# Reshaping an antibody against a SprT-like protein

The target is a SprT-like domain-containing protein from a viral metagenome: MKDPDHYYKSFSKKDLSMRKISSQEDYHFLIEKSSRDFSVYEKNKIINCVSNVESVLKNVNEPWFDGVKACKTPWKFGSVSGKLYEGGLPHTRYDVIILPEYAITNYTDAELSKLILHEKIHVYQKMYPKDIDKYIQYHHFYKKIHRNQVNDARANPDLDEWIYSDSNNQSYMALYKTNSSNITDVTFYPNNSHFYEHPYEKMAYDMEKKLTQ

The starting binder is an antibody Fv: VH: DVQLQESGPSLVKPSQTLSLTCSVTGDSITGGYWSWIRKFPGNRLEYMGFVLYFGLRGYNPSLKSRISITRDTSKNQYYLDLNSVTTEDTATYYCANANGEYWGQGTLVTVSA VL: DIVLTQSPATLSVTPGNSVSLSCRASQSIYKLLHWYQQKSHESPRLLIKYASSLVSGIPSRFSGSGSGTDFTLSINSVETEDFGMYFCQQDVSAPDTFGGGTKLEIK

Predicted structure:
Amino acid sequence: MKDPDHYYKSFSKKDLSMRKISSQEDYHFLIEKSSRDFSVYEKNKIINCVSNVESVLKNVNEPWFDGVKACKTPWKFGSVSGKLYEGGLPHTRYDVIILPEYAITNYTDAELSKLILHEKIHVYQKMYPKDIDKYIQYHHFYKKIHRNQVNDARANPDLDEWIYSDSNNQSYMALYKTNSSNITDVTFYPNNSHFYEHPYEKMAYDMEKKLTQ
Amino acid sequence: DVQLQESGPSLVKPSQTLSLTCSVTGDSITGGYWSWIRKFPGNRLEYMGFVLYFGLRGYNPSLKSRISITRDTSKNQYYLDLNSVTTEDTATYYCANANGEYWGQGTLVTVSA
Amino acid sequence: DIVLTQSPATLSVTPGNSVSLSCRASQSIYKLLHWYQQKSHESPRLLIKYASSLVSGIPSRFSGSGSGTDFTLSINSVETEDFGMYFCQQDVSAPDTFGGGTKLEIK
């Protein structure tokens, strides 16, 4: 049970090459090579950020999001350094939030809290998919095609394996650039300046705004 | 063809903030890592830090809280701010894309009274 | 920080001869080692990425090898345009670091 979110088993050849591995089975070595332990200081910083995030989330109640339930879902963290594993990006693997070292060491408590909230929304999305179906319907998104049918579409552990479209039939995706060197070298569609490739990302960014109110 | 170009002052007084702009053409800065590197007298290169999409960034610990790298995707520019400079910050400053294939020409910044 | 130690500091060579430049890492960086050339008054130019992958447009006389901690840049039949500084760089662990450089000069 090493891939509970079924992430790397759907990798394309481009997904493998952008991660510098030759097969899906090699993915575990990326995790092993990149993992680090938290210091006592870092653990305390994360605990404080979790408290900040919970103080905001517990008051959020939408048809598609139960803030009390989100807070009761266990908080699990891992940390990585470098760009080898998932391009050095923060992400969520099933119920575990993965924080890159640069975020922990360089960010203020407010900035790190915003990142942690973002990733907790992805935990929620994986744990409570029926709630997220309501969000998808509310914002008029629909599953258009499977990611494996779109050339150069990037695998993302925070998301499901579907390309979504809006009511104007605009497809939301991240495509590897022509001369990509790693998984961060993407162009976002339909609008590159908006940065989100999926309604799950839209939901997470909408929730981040709760911290700045 | 991707091109990067540094701009900003060539002379900065000690204790002031060094501010530089990297203008990018031929590629969007939305995706990928976008970096600042500097070269000291004596040919020592130092990676200063990066900015990435969604406001993600990472800095060299030696620069601690003195450094800020930001971006404006509508102008396709990213920026370096280095606070409280000393003469030891005199260097040629380069902007570069993540894989190092494209570098700006570099701009010499002298920190002197 | 991962320290990259380049040797020799200076390498004198007659054009037409071949040379090898060494870069040694203080811990494993797998194959995430890149080689740059920098001539006077120019920006660094990427030659080799990921230890051994030649960048498009770089002459085939350049090659790279190694993994783990020990890496080599080789120049077969050095040309006069090849003289200058050579740097290795790692991007496995933050902060990214560069070697101290090897100056390739005419004998």

Numbering runs sequentially along each chain. Binder residues are marked VH or VL, and unmarked residues belong to the target. The site includes loop residues K83, L89, P90, Y107, R154, K177 and T184, helix residues Y102, E111, H118 and E119, and F188 on a strand.

All structures and binding effects here are computed, not measured. Each round is compared with the working design, the best so far.

## Round 1: G to F at position 31 of VH

What does a ring do in place of a CDR-H1 glycine?

Prediction: The variant is predicted to bind far worse. VH G31 hydrogen-bonds to K177 through its backbone, and the replacement leaves no reliable model of the complex. The loop may need glycine's small size or flexibility.

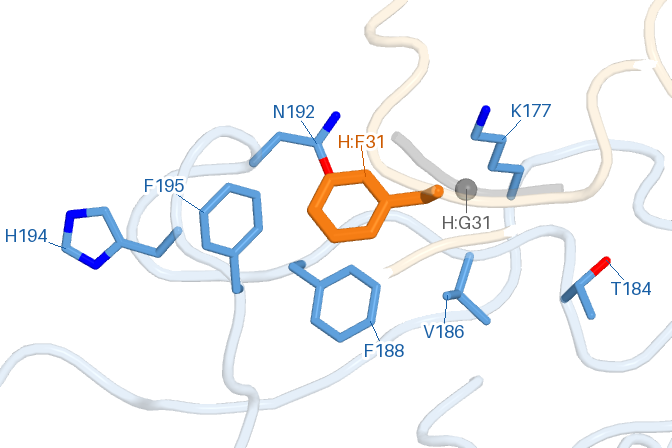
VH G to F at position 31 near K177 and F188, with the old side chain gray, the new one orange and target residues blue. Each close-up shows one of several predicted models, with close polar atoms joined by dashes; the text goes by what most predictions agree on, which may be fewer bonds.

## Round 2: L to D at position 56 and G to Y at position 58 of VH

How does CDR-H2 respond to an acid and an added ring?

Prediction: Together they are expected to weaken binding greatly. VH L56 rests against P90, while VH G58 grazes Y102 and N106. The variant's placement is uncertain, and either lost hydrophobic contact or crowding could be responsible.

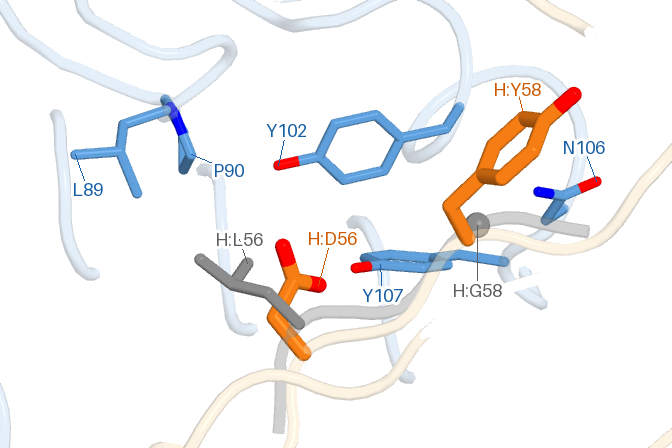
VH L to D at position 56 and G to Y at position 58, laid onto the earlier design's pose near P90 and Y102.

## Round 3: Y to W at position 53 of VH

What follows from enlarging this CDR-H2 aromatic?

Prediction: Predicted binding falls sharply. VH Y53 lies against L89, T184 and F188 and hydrogen-bonds to R154. Tryptophan, which gives no dependable pose, lacks the hydroxyl and may be too wide.

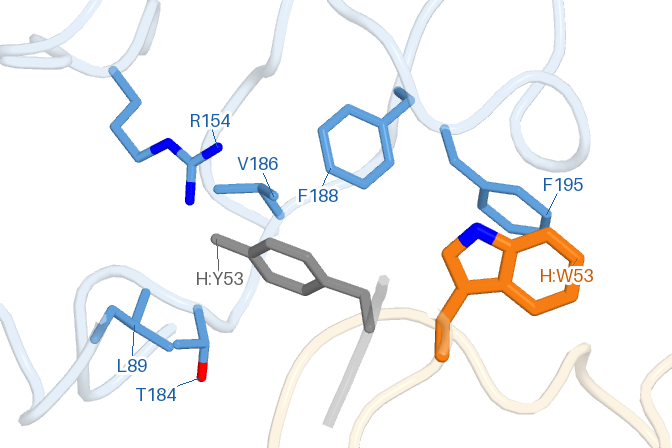
VH Y to W at position 53, with L89, R154, T184 and F188.

## Round 4: D to S at position 27 of VH

Does charge matter at this CDR-H1 position?

Prediction: Modelled binding is about unchanged. A salt bridge to K177 becomes a hydrogen bond, and VH Y53 gains contact with F195. A neutral polar partner seems sufficient, but the starting sequence remains the working design.

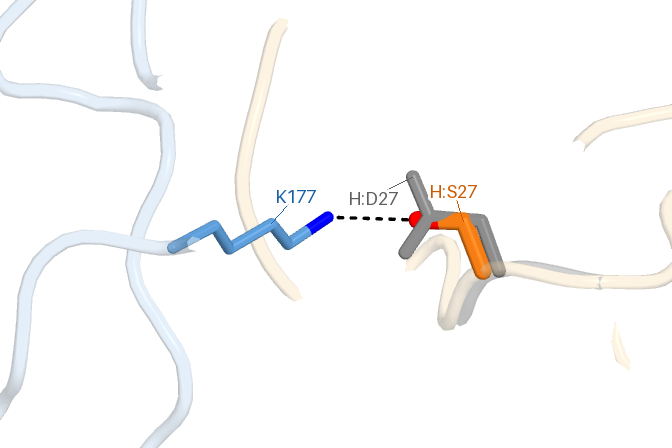
VH D to S at position 27, beside K177.

## Round 5: F to W at position 50 and L to A at position 52 of VH

What if one CDR-H2 side chain grows while another shrinks?

Prediction: The pair is predicted to bind much worse. Beforehand, VH F50 touches Y102 and VH L52 touches L89 and T184. With no trustworthy pose afterward, crowding cannot be told apart from lost packing.

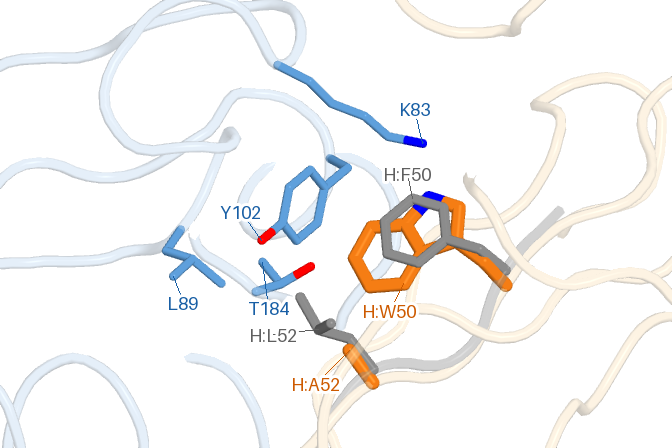
VH F to W at position 50 and L to A at position 52, with L89, Y102 and T184.

## Round 6: F to R at position 54 of VH

How does a positive charge compare with a ring in CDR-H2?

Prediction: This variant is predicted to bind better and becomes the working design. VH F54 packs against F188, F195 and Y205. Arginine keeps the last two, packs against and hydrogen-bonds to H118, and forms a salt bridge with E119. Its long chain apparently preserves packing while delivering charge to an acidic partner.

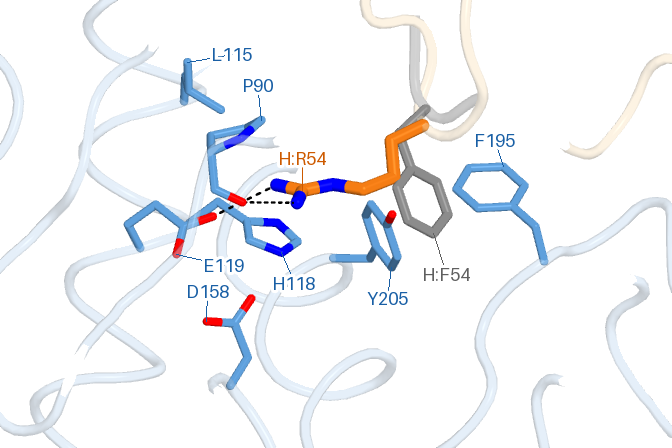
VH F to R at position 54, with H118, E119, F195 and Y205.

## Round 7: Y to F at position 53 of VH

What happens when only the hydroxyl goes?

Prediction: Binding is expected to be worse. The R154 hydrogen bond disappears, along with packing on T184 and F188, leaving only L89. Elsewhere, VH N99 parts from S181. The hydroxyl probably helps seat the ring.

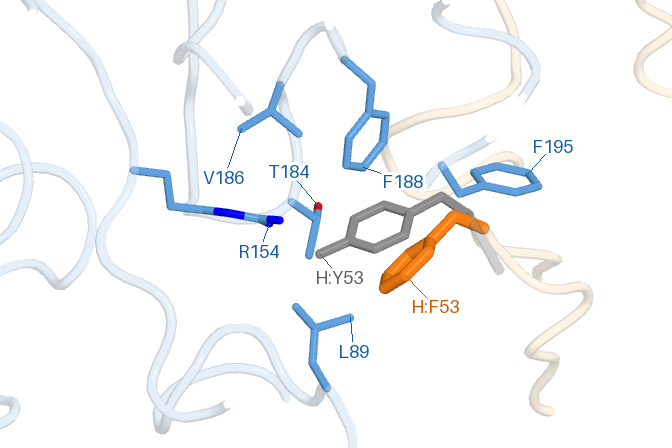
VH Y to F at position 53, with L89, R154, T184 and F188.

## Round 8: Y to H at position 53 of VH

How does a smaller, polar ring fare?

Prediction: It is predicted to bind worse. Histidine retains L89 and F188 but loses T184 and the R154 bond, perhaps because it cannot reach as far as tyrosine.

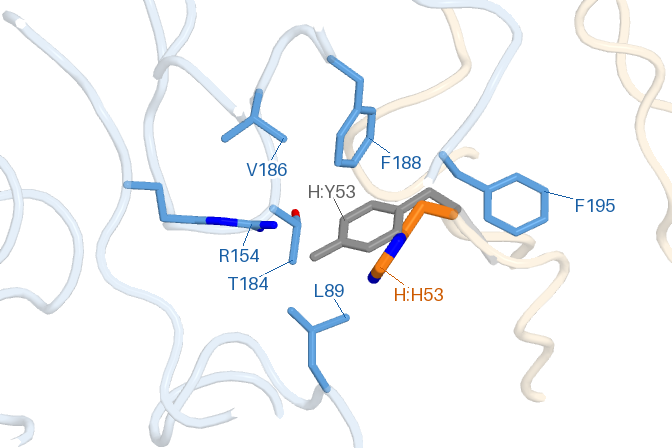
VH Y to H at position 53, with L89, R154, T184 and F188.

## Round 9: V to L at position 92 of VL

What does an extra carbon do in CDR-L3?

Prediction: Computed binding is essentially the same, and the replacement is not kept. Valine brushes S81 and G82, and leucine brushes G82 and K83, so neither side chain appears to contribute much.

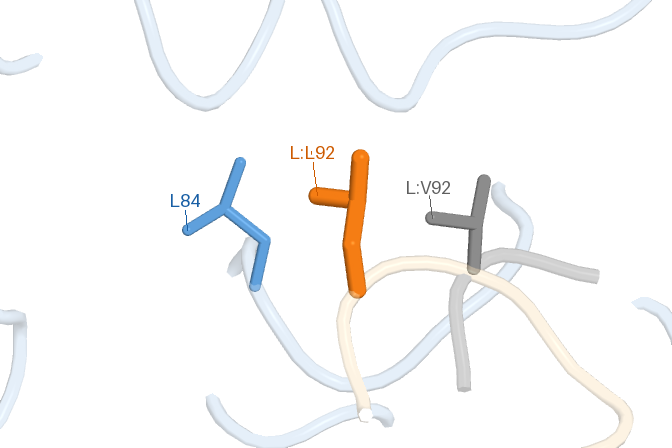
VL V to L at position 92, near L84.

## Round 10: L to F at position 52 and Y to V at position 53 of VH

What if the aromatic ring moves back one position?

Prediction: Far worse binding is predicted, with no credible pose. Both original side chains contact L89 and T184, and valine cannot reproduce the R154 bond. That fits the other results at VH position 53, though neither replacement is isolated here.

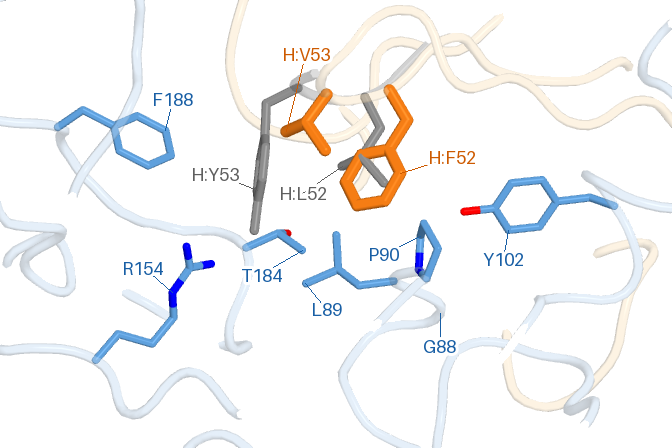
VH L to F at position 52 and Y to V at position 53, with L89, R154 and T184.

## Round 11: R to N at position 54 of VH

How does a short, neutral amide compare with arginine?

Prediction: The variant is predicted to bind far worse. Asparagine packs against and hydrogen-bonds to Y205 but loses H118, E119 and F195. VH Y53 also loses R154 and T184, although VL V92 gains a backbone bond to K83. Polarity without reach or charge seems insufficient.

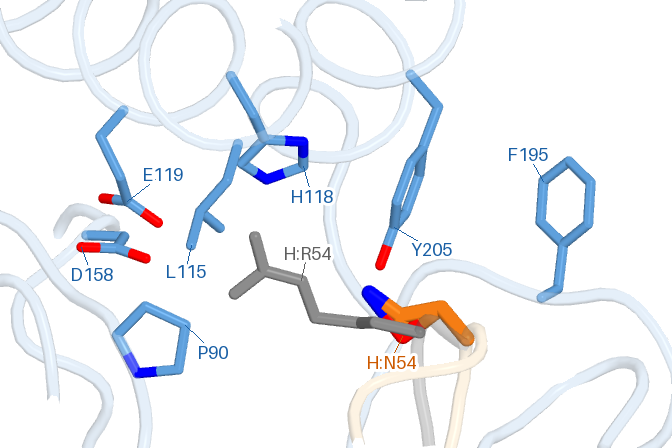
VH R to N at position 54, with H118, E119, F195 and Y205.

## Round 12: R to Y at position 57 of VH

What comes of trading a CDR-H2 charge for a ring?

Prediction: Modelled binding improves, and tyrosine joins the working design. The backbone hydrogen bond and packing with Y107 persist, while the salt bridge to E111 gives way to a hydrogen bond plus packing. A rigid ring with a polar tip may fit this surface better than a flexible charged chain.

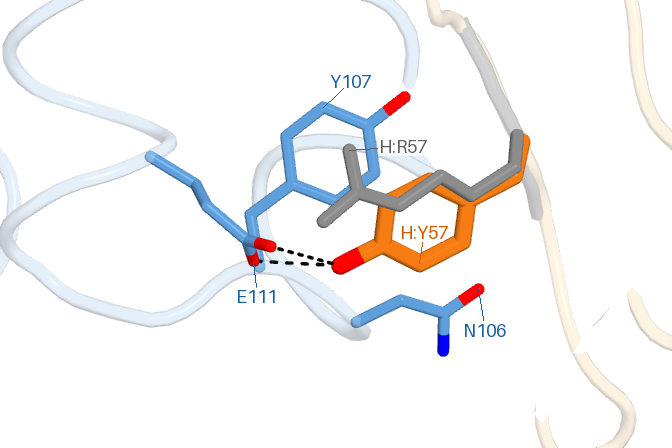
VH R to Y at position 57, with N106, Y107 and E111.

## Round 13: Y to K at position 33 of VH

How does lysine fare in place of this CDR-H1 aromatic?

Prediction: Expected binding drops steeply. Tyrosine packs against K83 and T184 and hydrogen-bonds to the G87 backbone. Lysine loses all three and puts a positive charge near K83, probably causing repulsion. New packing between VL D91 and K83 does not compensate.

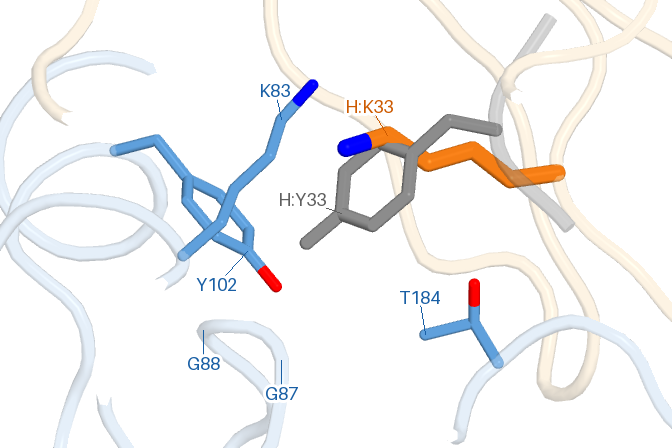
VH Y to K at position 33, with K83, G87 and T184.

## Round 14: L to I at position 56 of VH

Does the position of a side-chain branch matter?

Prediction: Isoleucine is predicted to bind worse. Both residues touch P90 and Y102, so their own contacts do not explain the difference. VH L52 loses L89, which may reflect a shift in the loop.

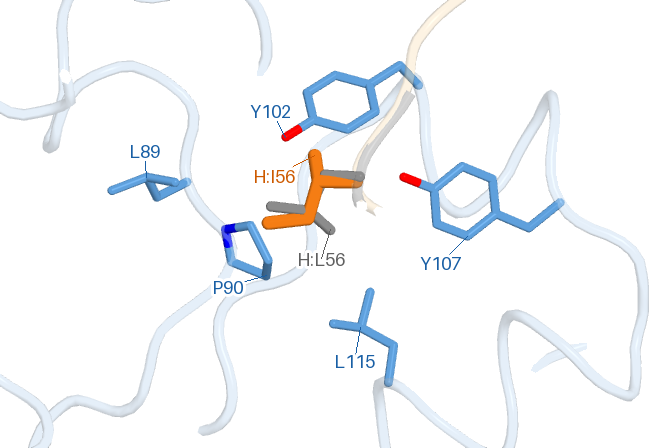
VH L to I at position 56, with L89, P90 and Y102.

## Round 15: G to A at position 58 of VH and A to V at position 94 of VL

What do small nonpolar additions to CDR-H2 and CDR-L3 do?

Prediction: The pair is predicted to bind better, and both enter the working design. VH A58 packs against Y102, which glycine only grazes. VL V94 meets G82, K83 and Y102, where alanine has no lasting contact.

K83 also gains a salt bridge from VL D91 and a backbone bond from VL V92, while VH F50, VH L52 and VH N99 each lose a contact. The additions plausibly fill gaps, but neither can be credited alone.

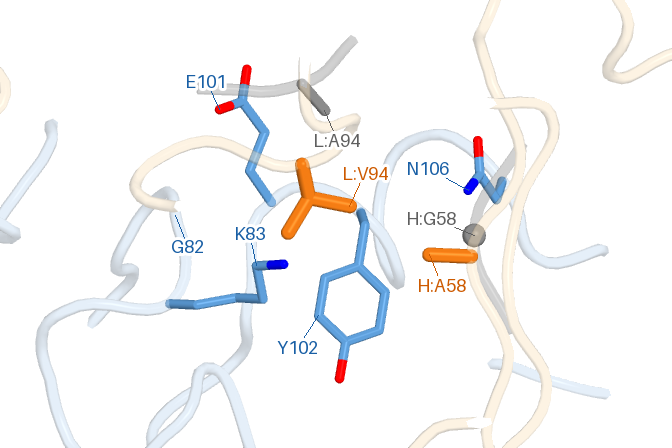
VH G to A at position 58 and VL A to V at position 94, with G82, K83 and Y102.

## Round 16: G to R at position 32 and G to E at position 55 of VH

What happens when glycines in CDR-H1 and CDR-H2 become charged?

Prediction: Binding is predicted to be worse. VH R32 keeps the backbone bond to T184 and pairs with D185, but sits near the like-charged K177. VH E55 pairs with K114, whereas glycine merely skims Y107. The VH S28 bond to K177 and the VL D91 bridge to K83 are lost. Repulsion or loop strain may outweigh the new salt bridges, though the two effects are not separated.

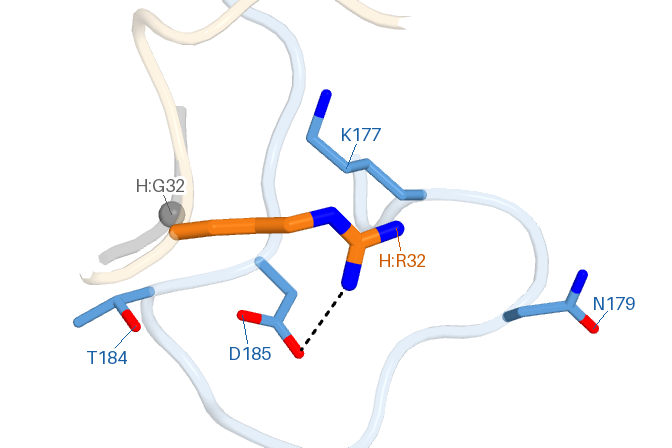
VH G to R at position 32, with K177, T184 and D185.

## The final design

The best design, from round 15, carries VH R54, VH Y57, VH A58 and VL V94. It has a confidently modelled interface and is predicted to bind far better than the start.

Its sequence is: VH: DVQLQESGPSLVKPSQTLSLTCSVTGDSITGGYWSWIRKFPGNRLEYMGFVLYRGLYAYNPSLKSRISITRDTSKNQYYLDLNSVTTEDTATYYCANANGEYWGQGTLVTVSA VL: DIVLTQSPATLSVTPGNSVSLSCRASQSIYKLLHWYQQKSHESPRLLIKYASSLVSGIPSRFSGSGSGTDFTLSINSVETEDFGMYFCQQDVSVPDTFGGGTKLEIK

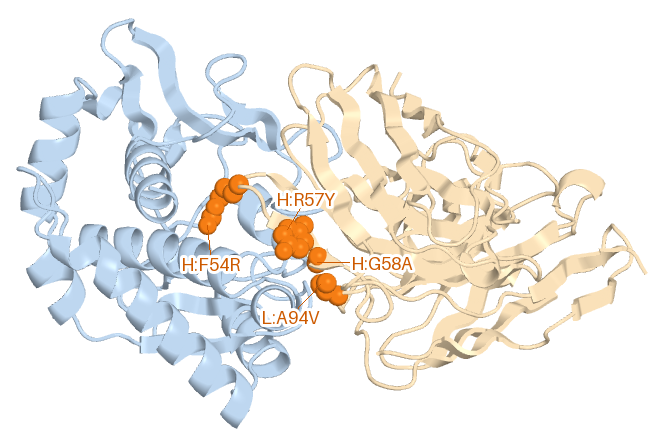
The final complex, with the target pale blue, the binder pale orange and side chains that differ from the start as orange spheres.

## What this target wants

The predictions favor an interface centered on CDR-H2. VH Y53 supplies a ring for L89 and F188 and a hydroxyl for R154. VH R54 reaches H118 and the acids E119 and D158, VH L56 covers P90, and VH Y57 lies against Y107 and E111.

Around K83, the models favor tyrosine at VH position 33, with VL D91 and VL D96 offering opposite charge. Small nonpolar side chains at VH position 58 and VL position 94 are favored as a pair beside Y102.

The predictions argue against replacing VH Y53, putting a short amide at VH position 54, adding bulk at VH G31 or placing positive charge beside K83. New salt bridges alone do not ensure better predicted binding.